# Redesigning a minibinder against a bacterial RelE/ParE-family toxin

Trp8 is the landmark of this site: a broad aromatic side chain on a helix of the target, with Phe75 and Leu93 close by. Around that greasy patch the surface turns charged. Asp86, Asp88 and Glu89 lie to one side, Arg7 and Arg11 flank the tryptophan, and Lys95, Glu99, Lys114 and Glu116 are spread across the rest. The target is a type II toxin-antitoxin system toxin of the RelE/ParE family, from Bacteria.

Target sequence: MAIYKTRWFNRWAKDQKLNDSSLCNAVAEMAAGLYDADLGGGLFKKRIARSGKGKRAGFRTLVATNKGDSWFFVFGFPKNERSNIDQDEKEALKKLSSELLSLTAEALETAKLKDELIEVICNEEEKVSNS

The binder is a 73-residue helical minibinder. Its second helix runs through the middle of the site, its first helix lies along one side, and its fifth helix touches the edge near Glu116.

Starting design: MSKLQELIKAYEEFVKSGKKESARLFFDGIAIIIIGRINKDFKKYGNSEKFEELIKDFPEDMKKYLKSLLEKQ

The two are predicted to dock like this:
Amino acid sequence: MAIYKTRWFNRWAKDQKLNDSSLCNAVAEMAAGLYDADLGGGLFKKRIARSGKGKRAGFRTLVATNKGDSWFFVFGFPKNERSNIDQDEKEALKKLSSELLSLTAEALETAKLKDELIEVICNEEEKVSNS
Amino acid sequence: MSKLQELIKAYEEFVKSGKKESARLFFDGIAIIIIGRINKDFKKYGNSEKFEELIKDFPEDMKKYLKSLLEKQ
């Protein structure tokens, strides 16, 4: 199972202090069927609660996935700044999702080497402390 | 029209409409797709005709960025 952030998402997540352990938990939940919306084209909406900050400070993320071996975090925003994505954004994200999910392993490696994709490493030493 | 061409068109519309966050999002997304599609040519380097043909209809800012990625070899 491989989990990625796009360059845009990685920078945004760092600015928001949204850590990789929260992304790992979100993937585990989505794999179990716990997501907020199936937007089509392999694109899903997933809320991520903010540890220790209360639920109002959470995030909404957009994830491209086949619900198996490939997971791409492509967009996100804080819940207090934005209620949803607009239709033009949704349609373009669905096309982007389809393209990302069709990349070969070699293509993914090249994108990682060029820093356009960043792999999320989920290991057991990082414990999720959620309420 | 291919999904890549549709994405490029969407990027251009986001720029035109002033949707800066969306434009940047898709700029980075398109870069991933292009790098992935020419990954063998990145390794061999110097096959600039194939690369130029692939990107010939791209917005100029995107062409400049993609070319800069090749120079980082």
């Amino acid at each position: 199972m491989a989990i990625y952030k796009t360059r845009w998402f990685n920078r945004w997540a760092k600015d928001q202090k949204l850590n990789d352990s929260s992304l790992c938990n979100a993937v585990a939940e989505m794999a179990a069927g716990l997501y907020d919306a199936d937007l089509g084209g392999g694109l899903f909406k997933k809320r991520i609660a903010r540890s220790g900050k209360g639920k109002r400070a959470g995030f909404r993320t957009l994830v491209a996935t086949n619900k198996g071996d490939s997971w791409f975090f492509v967009f996100g925003f804080p819940k207090n700044e934005r209620s949803n994505i607009d239709q033009d954004e949704k349609e373009a994200l669905k096309k982007l999702s389809s393209e990302l999910l069709s990349l070969t392993a070699e293509a993914l490696e090249t994108a990682k080497l060029k820093d356009e994709l960043i792999e999320v490493i989920c290991n057991e030493e990082e414990k999720v402390s959620n309420s | 029209m291919s999904k890549l061409q549709e994405l490029i068109k969407a990027y251009e519309e986001f720029v035109k409409s002033g949707k800066k966050e969306s434009a940047r999002l898709f700029f980075d997304g398109i870069a991933i797709i292009i790098i992935g599609r020419i990954n063998k040519d990145f390794k061999k380097y110097g096959n600039s005709e194939k690369f130029e043909e692939l990107i010939k209809d791209f917005p100029e800012d995107m062409k400049k960025y993609l070319k800069s990625l090749l120079e980082k070899q």

The structures and the changes in binding described here were all computed by a model, not measured at the bench. Each variant was built on the running best and compared with it.

## 1. L25F/I32A

This variant, with two substitutions in helix 2, was predicted to bind better than the starting design and became the running best. Leu25 had sat against the target's Trp8, Phe75 and Leu93; Phe25 kept all three and added Glu89. Ile32 had touched Thr6, Leu100, Glu116 and Leu117, and Ala32 kept only the last two. The larger ring at 25 may have made up for the loss at 32, but the two changes were not separated.

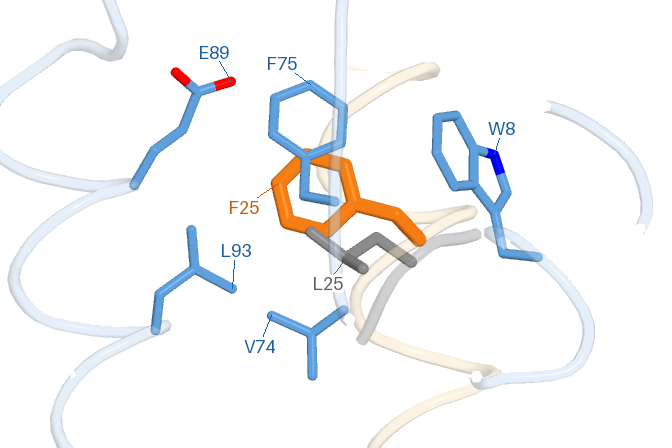
L25F in close-up, with the old side chain in gray, the new one in orange and target residues including Trp8, Phe75 and Leu93 in blue. Each close-up shows one of several predicted models, with close polar atoms joined by dashes; the discussion ignores those that don't recur across predictions.

## 2. F25A/I35E/D61S

The calculation disfavored this combination, and the running best stayed. Ala25 still reached Trp8 and Phe75 but lost Glu89 and Leu93. Ile35, also in helix 2, had rested on Ala111, Lys114 and Glu116; Glu35 lost the alanine and placed a negative charge near Glu116. Residue 61, in helix 5, touched nothing on the target in either form. Repulsion at Glu116 is a plausible contributor, though not an isolated one.

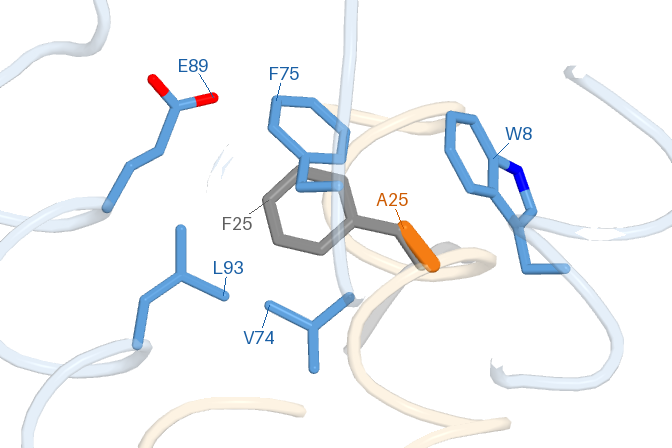
F25A in close-up, with the target's Trp8, Phe75, Glu89 and Leu93.

## 3. E6K/S22V

This variant was a poorer predicted binder, so it was set aside. Position 6, in helix 1, made only slight contact with the target's Lys95 before and after, but its charge flipped from opposite to like. In helix 2, Ser22 had hydrogen-bonded to Glu89, whereas Val22 could only lie against it. Both changes traded a polar match for something less suited, which may explain the result.

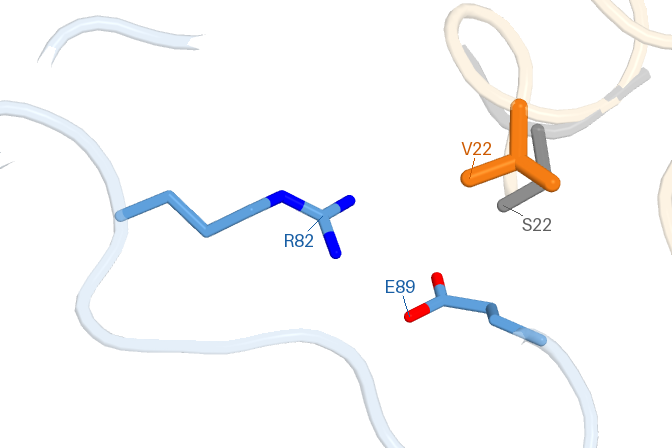
S22V in close-up, with the target's Arg82 and Glu89.

## 4. R24F/F26A/G29Y

With three substitutions in helix 2, this variant scored far below the running best, which was kept. Beforehand, Phe26 lay on the target's Ala92 and Leu96, Arg24 brushed Trp8, and Gly29 sat lightly against Thr6, Leu96 and Leu100. The model could not place the variant on the target with any confidence, so there are no new contacts to interpret. A large tyrosine in place of a glycine may have been too bulky there.

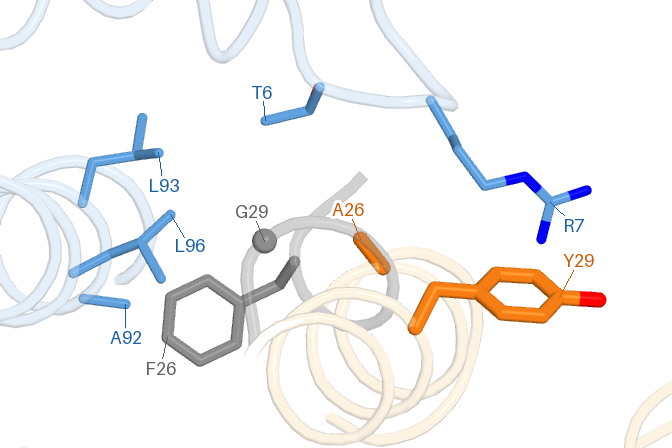
G29Y and F26A laid onto the earlier design's pose, with the target's Thr6, Arg7, Ala92, Leu93 and Leu96.

## 5. F25L/I35D/K72R

The predicted effect was strongly negative, and the design did not move. Leu25 held on to Trp8 and Phe75 but lost Glu89 and Leu93. Asp35 kept Lys114 and Glu116 while losing Ala111, and set like charges together at Glu116. Near the C-terminus, Arg72 came close to the target's Arg7, another like-charged pair. Repulsion at these two places may have contributed.

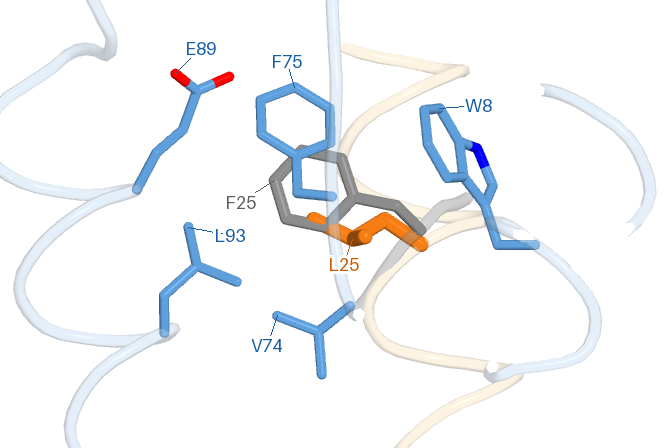
F25L in close-up, with the target's Trp8, Phe75, Glu89 and Leu93.

## 6. G29L/I33V

This helix 2 pair was predicted to bind far worse and was not carried forward. Leu29 gained contact with the target's Thr6, Val74 and Leu96, while the shorter Val33 lost Leu96 and kept Glu99 and Leu100. Elsewhere, Asp28 lost its contact with Arg7. More contact at 29 did not bring a better prediction; the added bulk may have disturbed the fit around it.

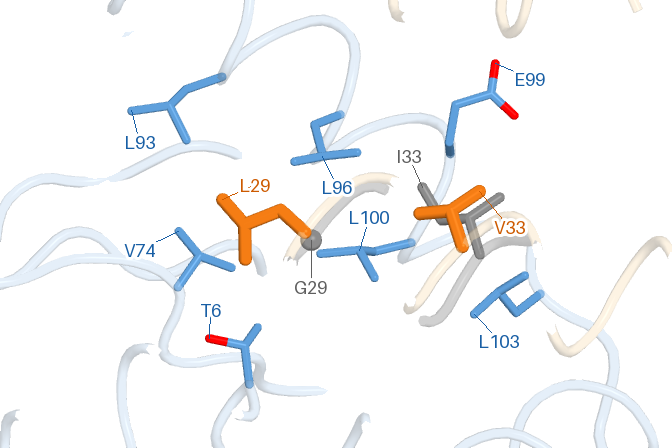
I33V and G29L in close-up, with the target's Thr6, Val74, Leu96, Glu99 and Leu100.

## 7. E21D/R24E/F26M

The calculation favored this helix 2 triple, which became the running best. Glu21 had touched Phe75 and formed a salt bridge with Arg82; Asp21 gave up both and sat against Trp8. Glu24 remained at the margin, near Trp8 and Arg11, where a negative charge should suit the arginine better than the old positive one. Met26 held the same two residues as Phe26 had, Ala92 and Leu96. Which substitution helped is unknown.

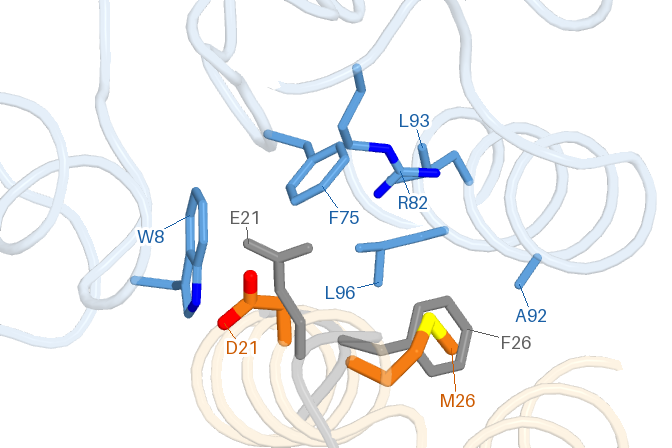
F26M and E21D in close-up, with the target's Trp8, Phe75, Arg82, Ala92 and Leu96.

## 8. L7F/K19N

This variant was predicted to be a far poorer binder, and the running best remained. In helix 1, Phe7 kept Lys95 and Glu99 but lost Leu96. In the loop that follows, Lys19 had formed salt bridges with the target's Asp86 and Asp88; Asn19 had only a hydrogen bond to Glu89. Losing a positive charge beside two aspartates is a likely part of the cost.

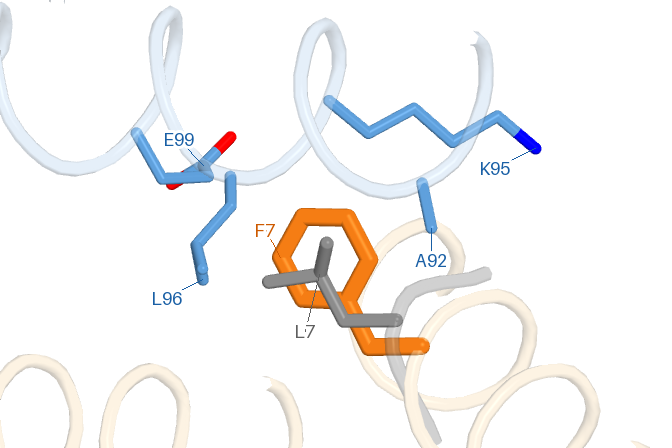
L7F in close-up, with the target's Ala92, Lys95, Leu96 and Glu99.

## 9. K3L/I35E/G36L

The variant scored far below the running best and was dropped. Leu3, at the start of helix 1, kept Glu99 and added Lys95. Glu35 again lost Ala111 and faced Glu116 with like charge. Leu36, replacing a glycine that had made only light contact, spread over Leu103, Ala107, Thr110 and Ala111. Asp28 meanwhile lost its salt bridge with Arg7. The charge clash at 35 may have outweighed the added greasy contact.

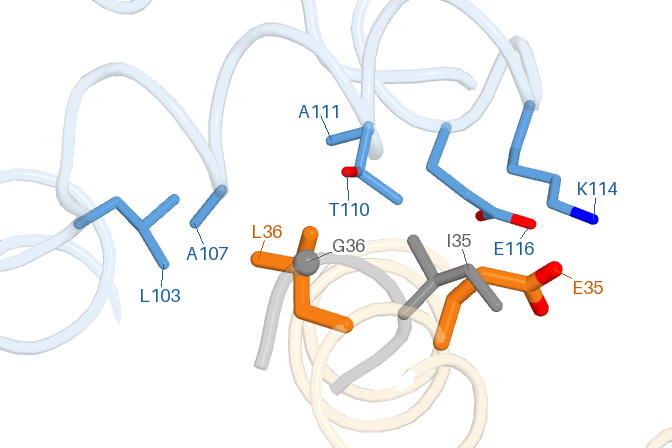
I35E and G36L in close-up, with the target's Leu103, Ala107, Thr110, Ala111, Lys114 and Glu116.

## 10. K3L/E24P/R37E

Here too the predicted effect was strongly negative, and nothing was carried forward. Leu3 touched Lys95 and Glu99, as in the previous variant. Pro24 kept a faint contact with Trp8 but none with Arg11. Arg37, near the end of helix 2, had paired with the target's Glu99; Glu37 made no contact at all. Proline also tends to disrupt helices, so the substitutions offer more than one possible cause.

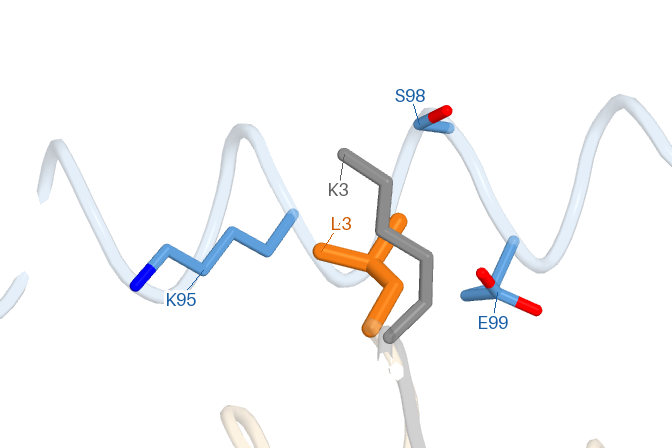
K3L in close-up, with the target's Lys95, Ser98 and Glu99.

## 11. N39G/G46V/S68E

This variant was predicted to bind better and became the running best. Only position 39, in the loop after helix 2, was at the interface: Asn39 had rested on Thr110, and Gly39 hardly met it. Residues 46 and 68, in helices 3 and 5, were clear of the target before and after. Phe42 gained contact with Lys114, but the contacts do not really account for the improvement.

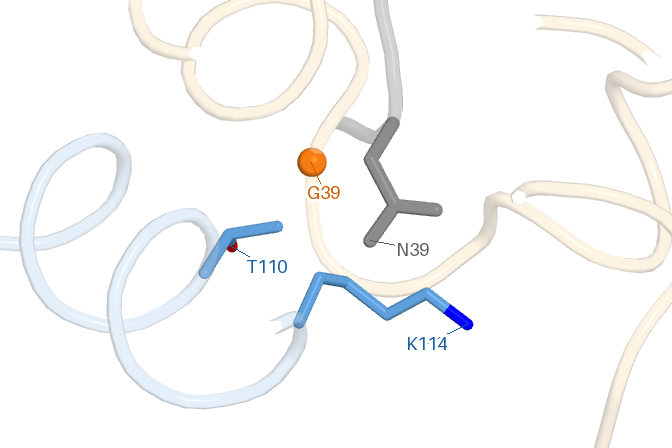
N39G in close-up, with the target's Thr110 and Lys114.

## 12. E24V/F25L/I35Y

The calculation strongly disfavored this helix 2 triple, so the running best held. Val24 settled on Trp8 but gave up the acid near Arg11. Leu25 lost Trp8 and Glu89 while picking up Val74. Tyr35 stayed on Lys114 and lost Glu116. Asp28 also lost its packing against Trp8. Weaker coverage of the tryptophan by 25 and 28 may have mattered, though no single change can be blamed.

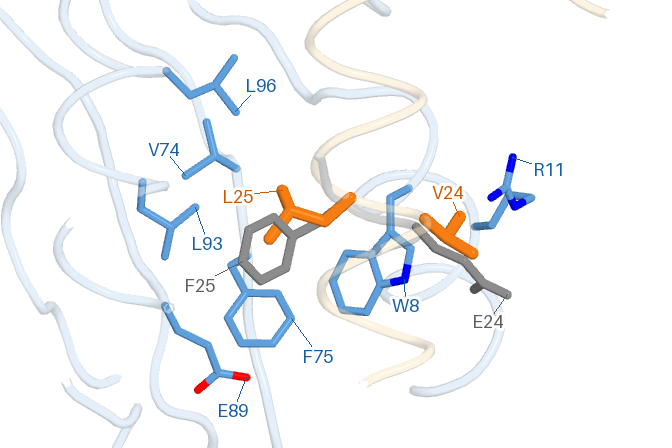
F25L and E24V in close-up, with the target's Trp8, Arg11, Val74, Phe75 and Leu93.

## 13. A10I/F14K/D21T

This one was a poorer predicted binder, and the design stayed as it was. In helix 1, Ile10 pressed on Glu91 and Ala92, where Ala10 had made slight contact with Ala92 alone. Phe14 had covered Asp88, Glu89 and Ala92; Lys14 formed salt bridges with Asp86 and Asp88, but Lys19 lost its own to the same pair. Thr21 exchanged Trp8 for Phe75. The new lysine may simply have replaced an existing charge pairing at the expense of an aromatic contact.

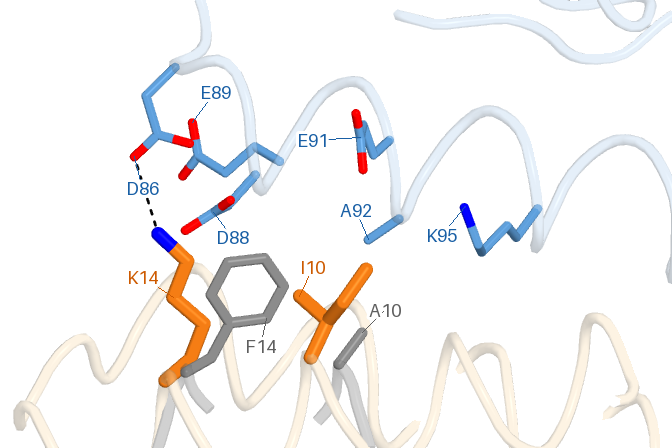
F14K and A10I in close-up, with the target's Asp86, Asp88, Glu89, Glu91 and Ala92.

## 14. F14K/G29V

Predicted binding fell far below that of the running best, which was retained. Lys14 again paired with Asp86 and Asp88, and Lys19 lost its salt bridge with Asp88. Val29 reached Thr6 and Leu96, where glycine had touched Leu96 and Leu100 only lightly, and Asp21 came away from Trp8. Loss of the ring at 14 and added bulk at 29 are both reasonable suspects.

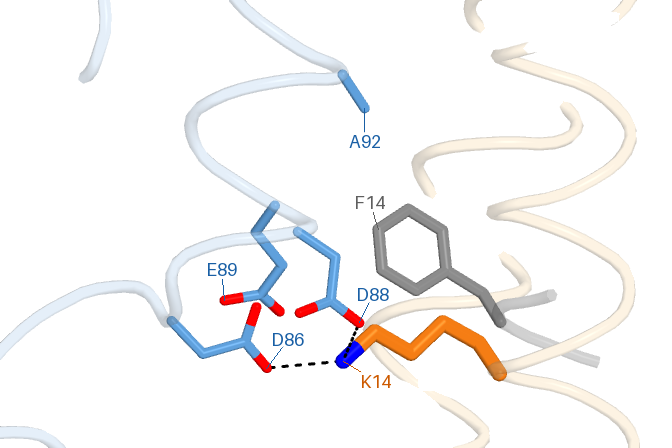
F14K in close-up, with the target's Asp86, Asp88, Glu89 and Ala92.

## 15. F25A/E52K/E71K

This variant scored above its predecessor and became the running best. Ala25 kept Trp8 and Phe75 and gave up Glu89 and Leu93. Residues 52 and 71, in helices 4 and 5, lay away from the target in both forms. Around the smaller side chain, Asp21 gained Phe75 and Ser22 gained packing on Glu89, so neighbors may have filled in. F25A had appeared earlier in a disfavored combination, so its own effect remains uncertain.

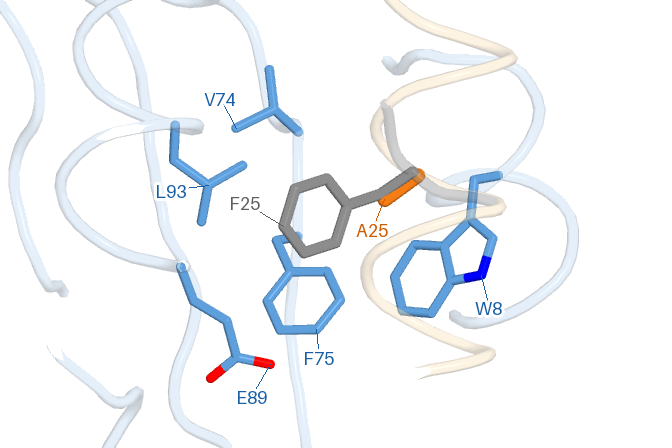
F25A in close-up, with the target's Trp8, Phe75, Glu89 and Leu93.

## 16. S17A/S22A

The prediction was essentially unchanged, and the running best was kept. Residue 17, in helix 1, did not touch the target in either form. Ala22 lost the hydrogen bond to Glu89 but still lay against it. That bond may therefore contribute little to the predicted binding.

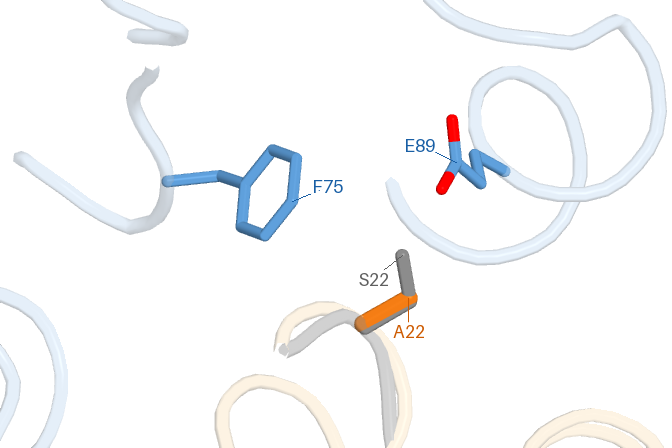
S22A in close-up, with the target's Phe75 and Glu89.

## 17. F14E/D21E/R37L

This variant was predicted to bind worse and was not adopted. Glu14 made only glancing contact with Asp88, Glu89 and Ala92, which Phe14 had covered. Glu21 kept Phe75 but lost Trp8. Leu37 gave up the salt bridge with Glu99 and moved onto Leu103. An acid beside two target acids is the plainest likely cost.

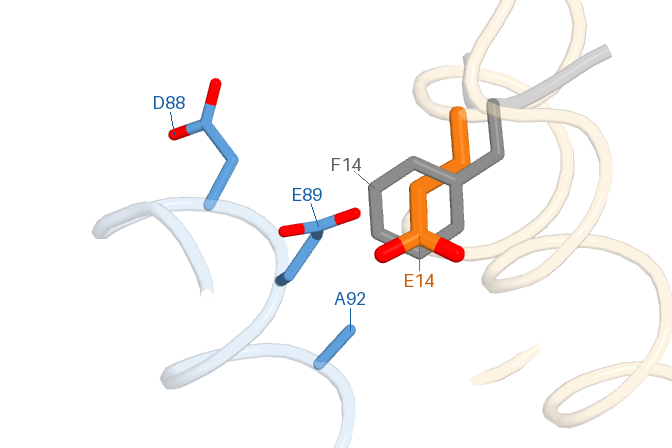
F14E in close-up, with the target's Asp88, Glu89 and Ala92.

## The final design

The best design overall was the F25A/E52K/E71K variant, which also carried I32A, E21D, R24E, F26M, N39G, G46V and S68E. It was predicted to bind far better than the starting design, with a confidently modelled interface.

Final design: MSKLQELIKAYEEFVKSGKKDSAEAMFDGIAAIIIGRIGKDFKKYVNSEKFKELIKDFPEDMKKYLKELLKKQ

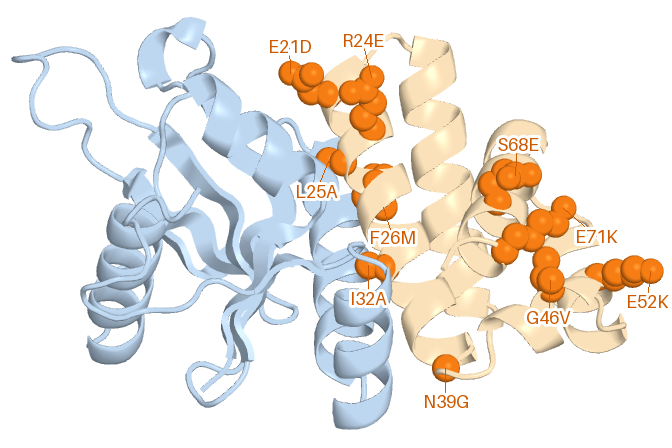
The whole final complex, with the target in pale blue, the binder in pale orange and the side chains that differ from the start as orange spheres.

## What this target wants from a binder

The predictions favor a second helix that lies closely over Trp8 and its neighbors. Position 25 can be small: alanine sits in the final design and phenylalanine served earlier, while both returns to leucine came in strongly disfavored combinations. Position 26 seems to want a sizeable nonpolar side chain over Ala92 and Leu96, with methionine or phenylalanine both workable. Gly29 is best left alone, since tyrosine, leucine and valine all appeared in variants that fell far behind, though never by themselves.

Charge should answer charge. Lys19 suits Asp86 and Asp88, Arg37 suits Glu99, and Asp28, never varied, pairs with Arg7 and Arg11 in the final model. Position 35 favors isoleucine; acids there face Glu116, and every variant that replaced it lost ground. On the first helix, Phe14 looks better than either lysine or glutamate, and Leu7 better than phenylalanine, though the latter was tried only alongside the loss of Lys19. Position 22 tolerates serine or alanine.

The main things to avoid are acids near Glu116 or the Asp88 and Glu89 pair, and bulk at Gly29. Extra contact alone is a poor guide, since several variants gained it and were still predicted to bind worse. Most substitutions were tested in company, so these remain leanings of the model, best checked one at a time.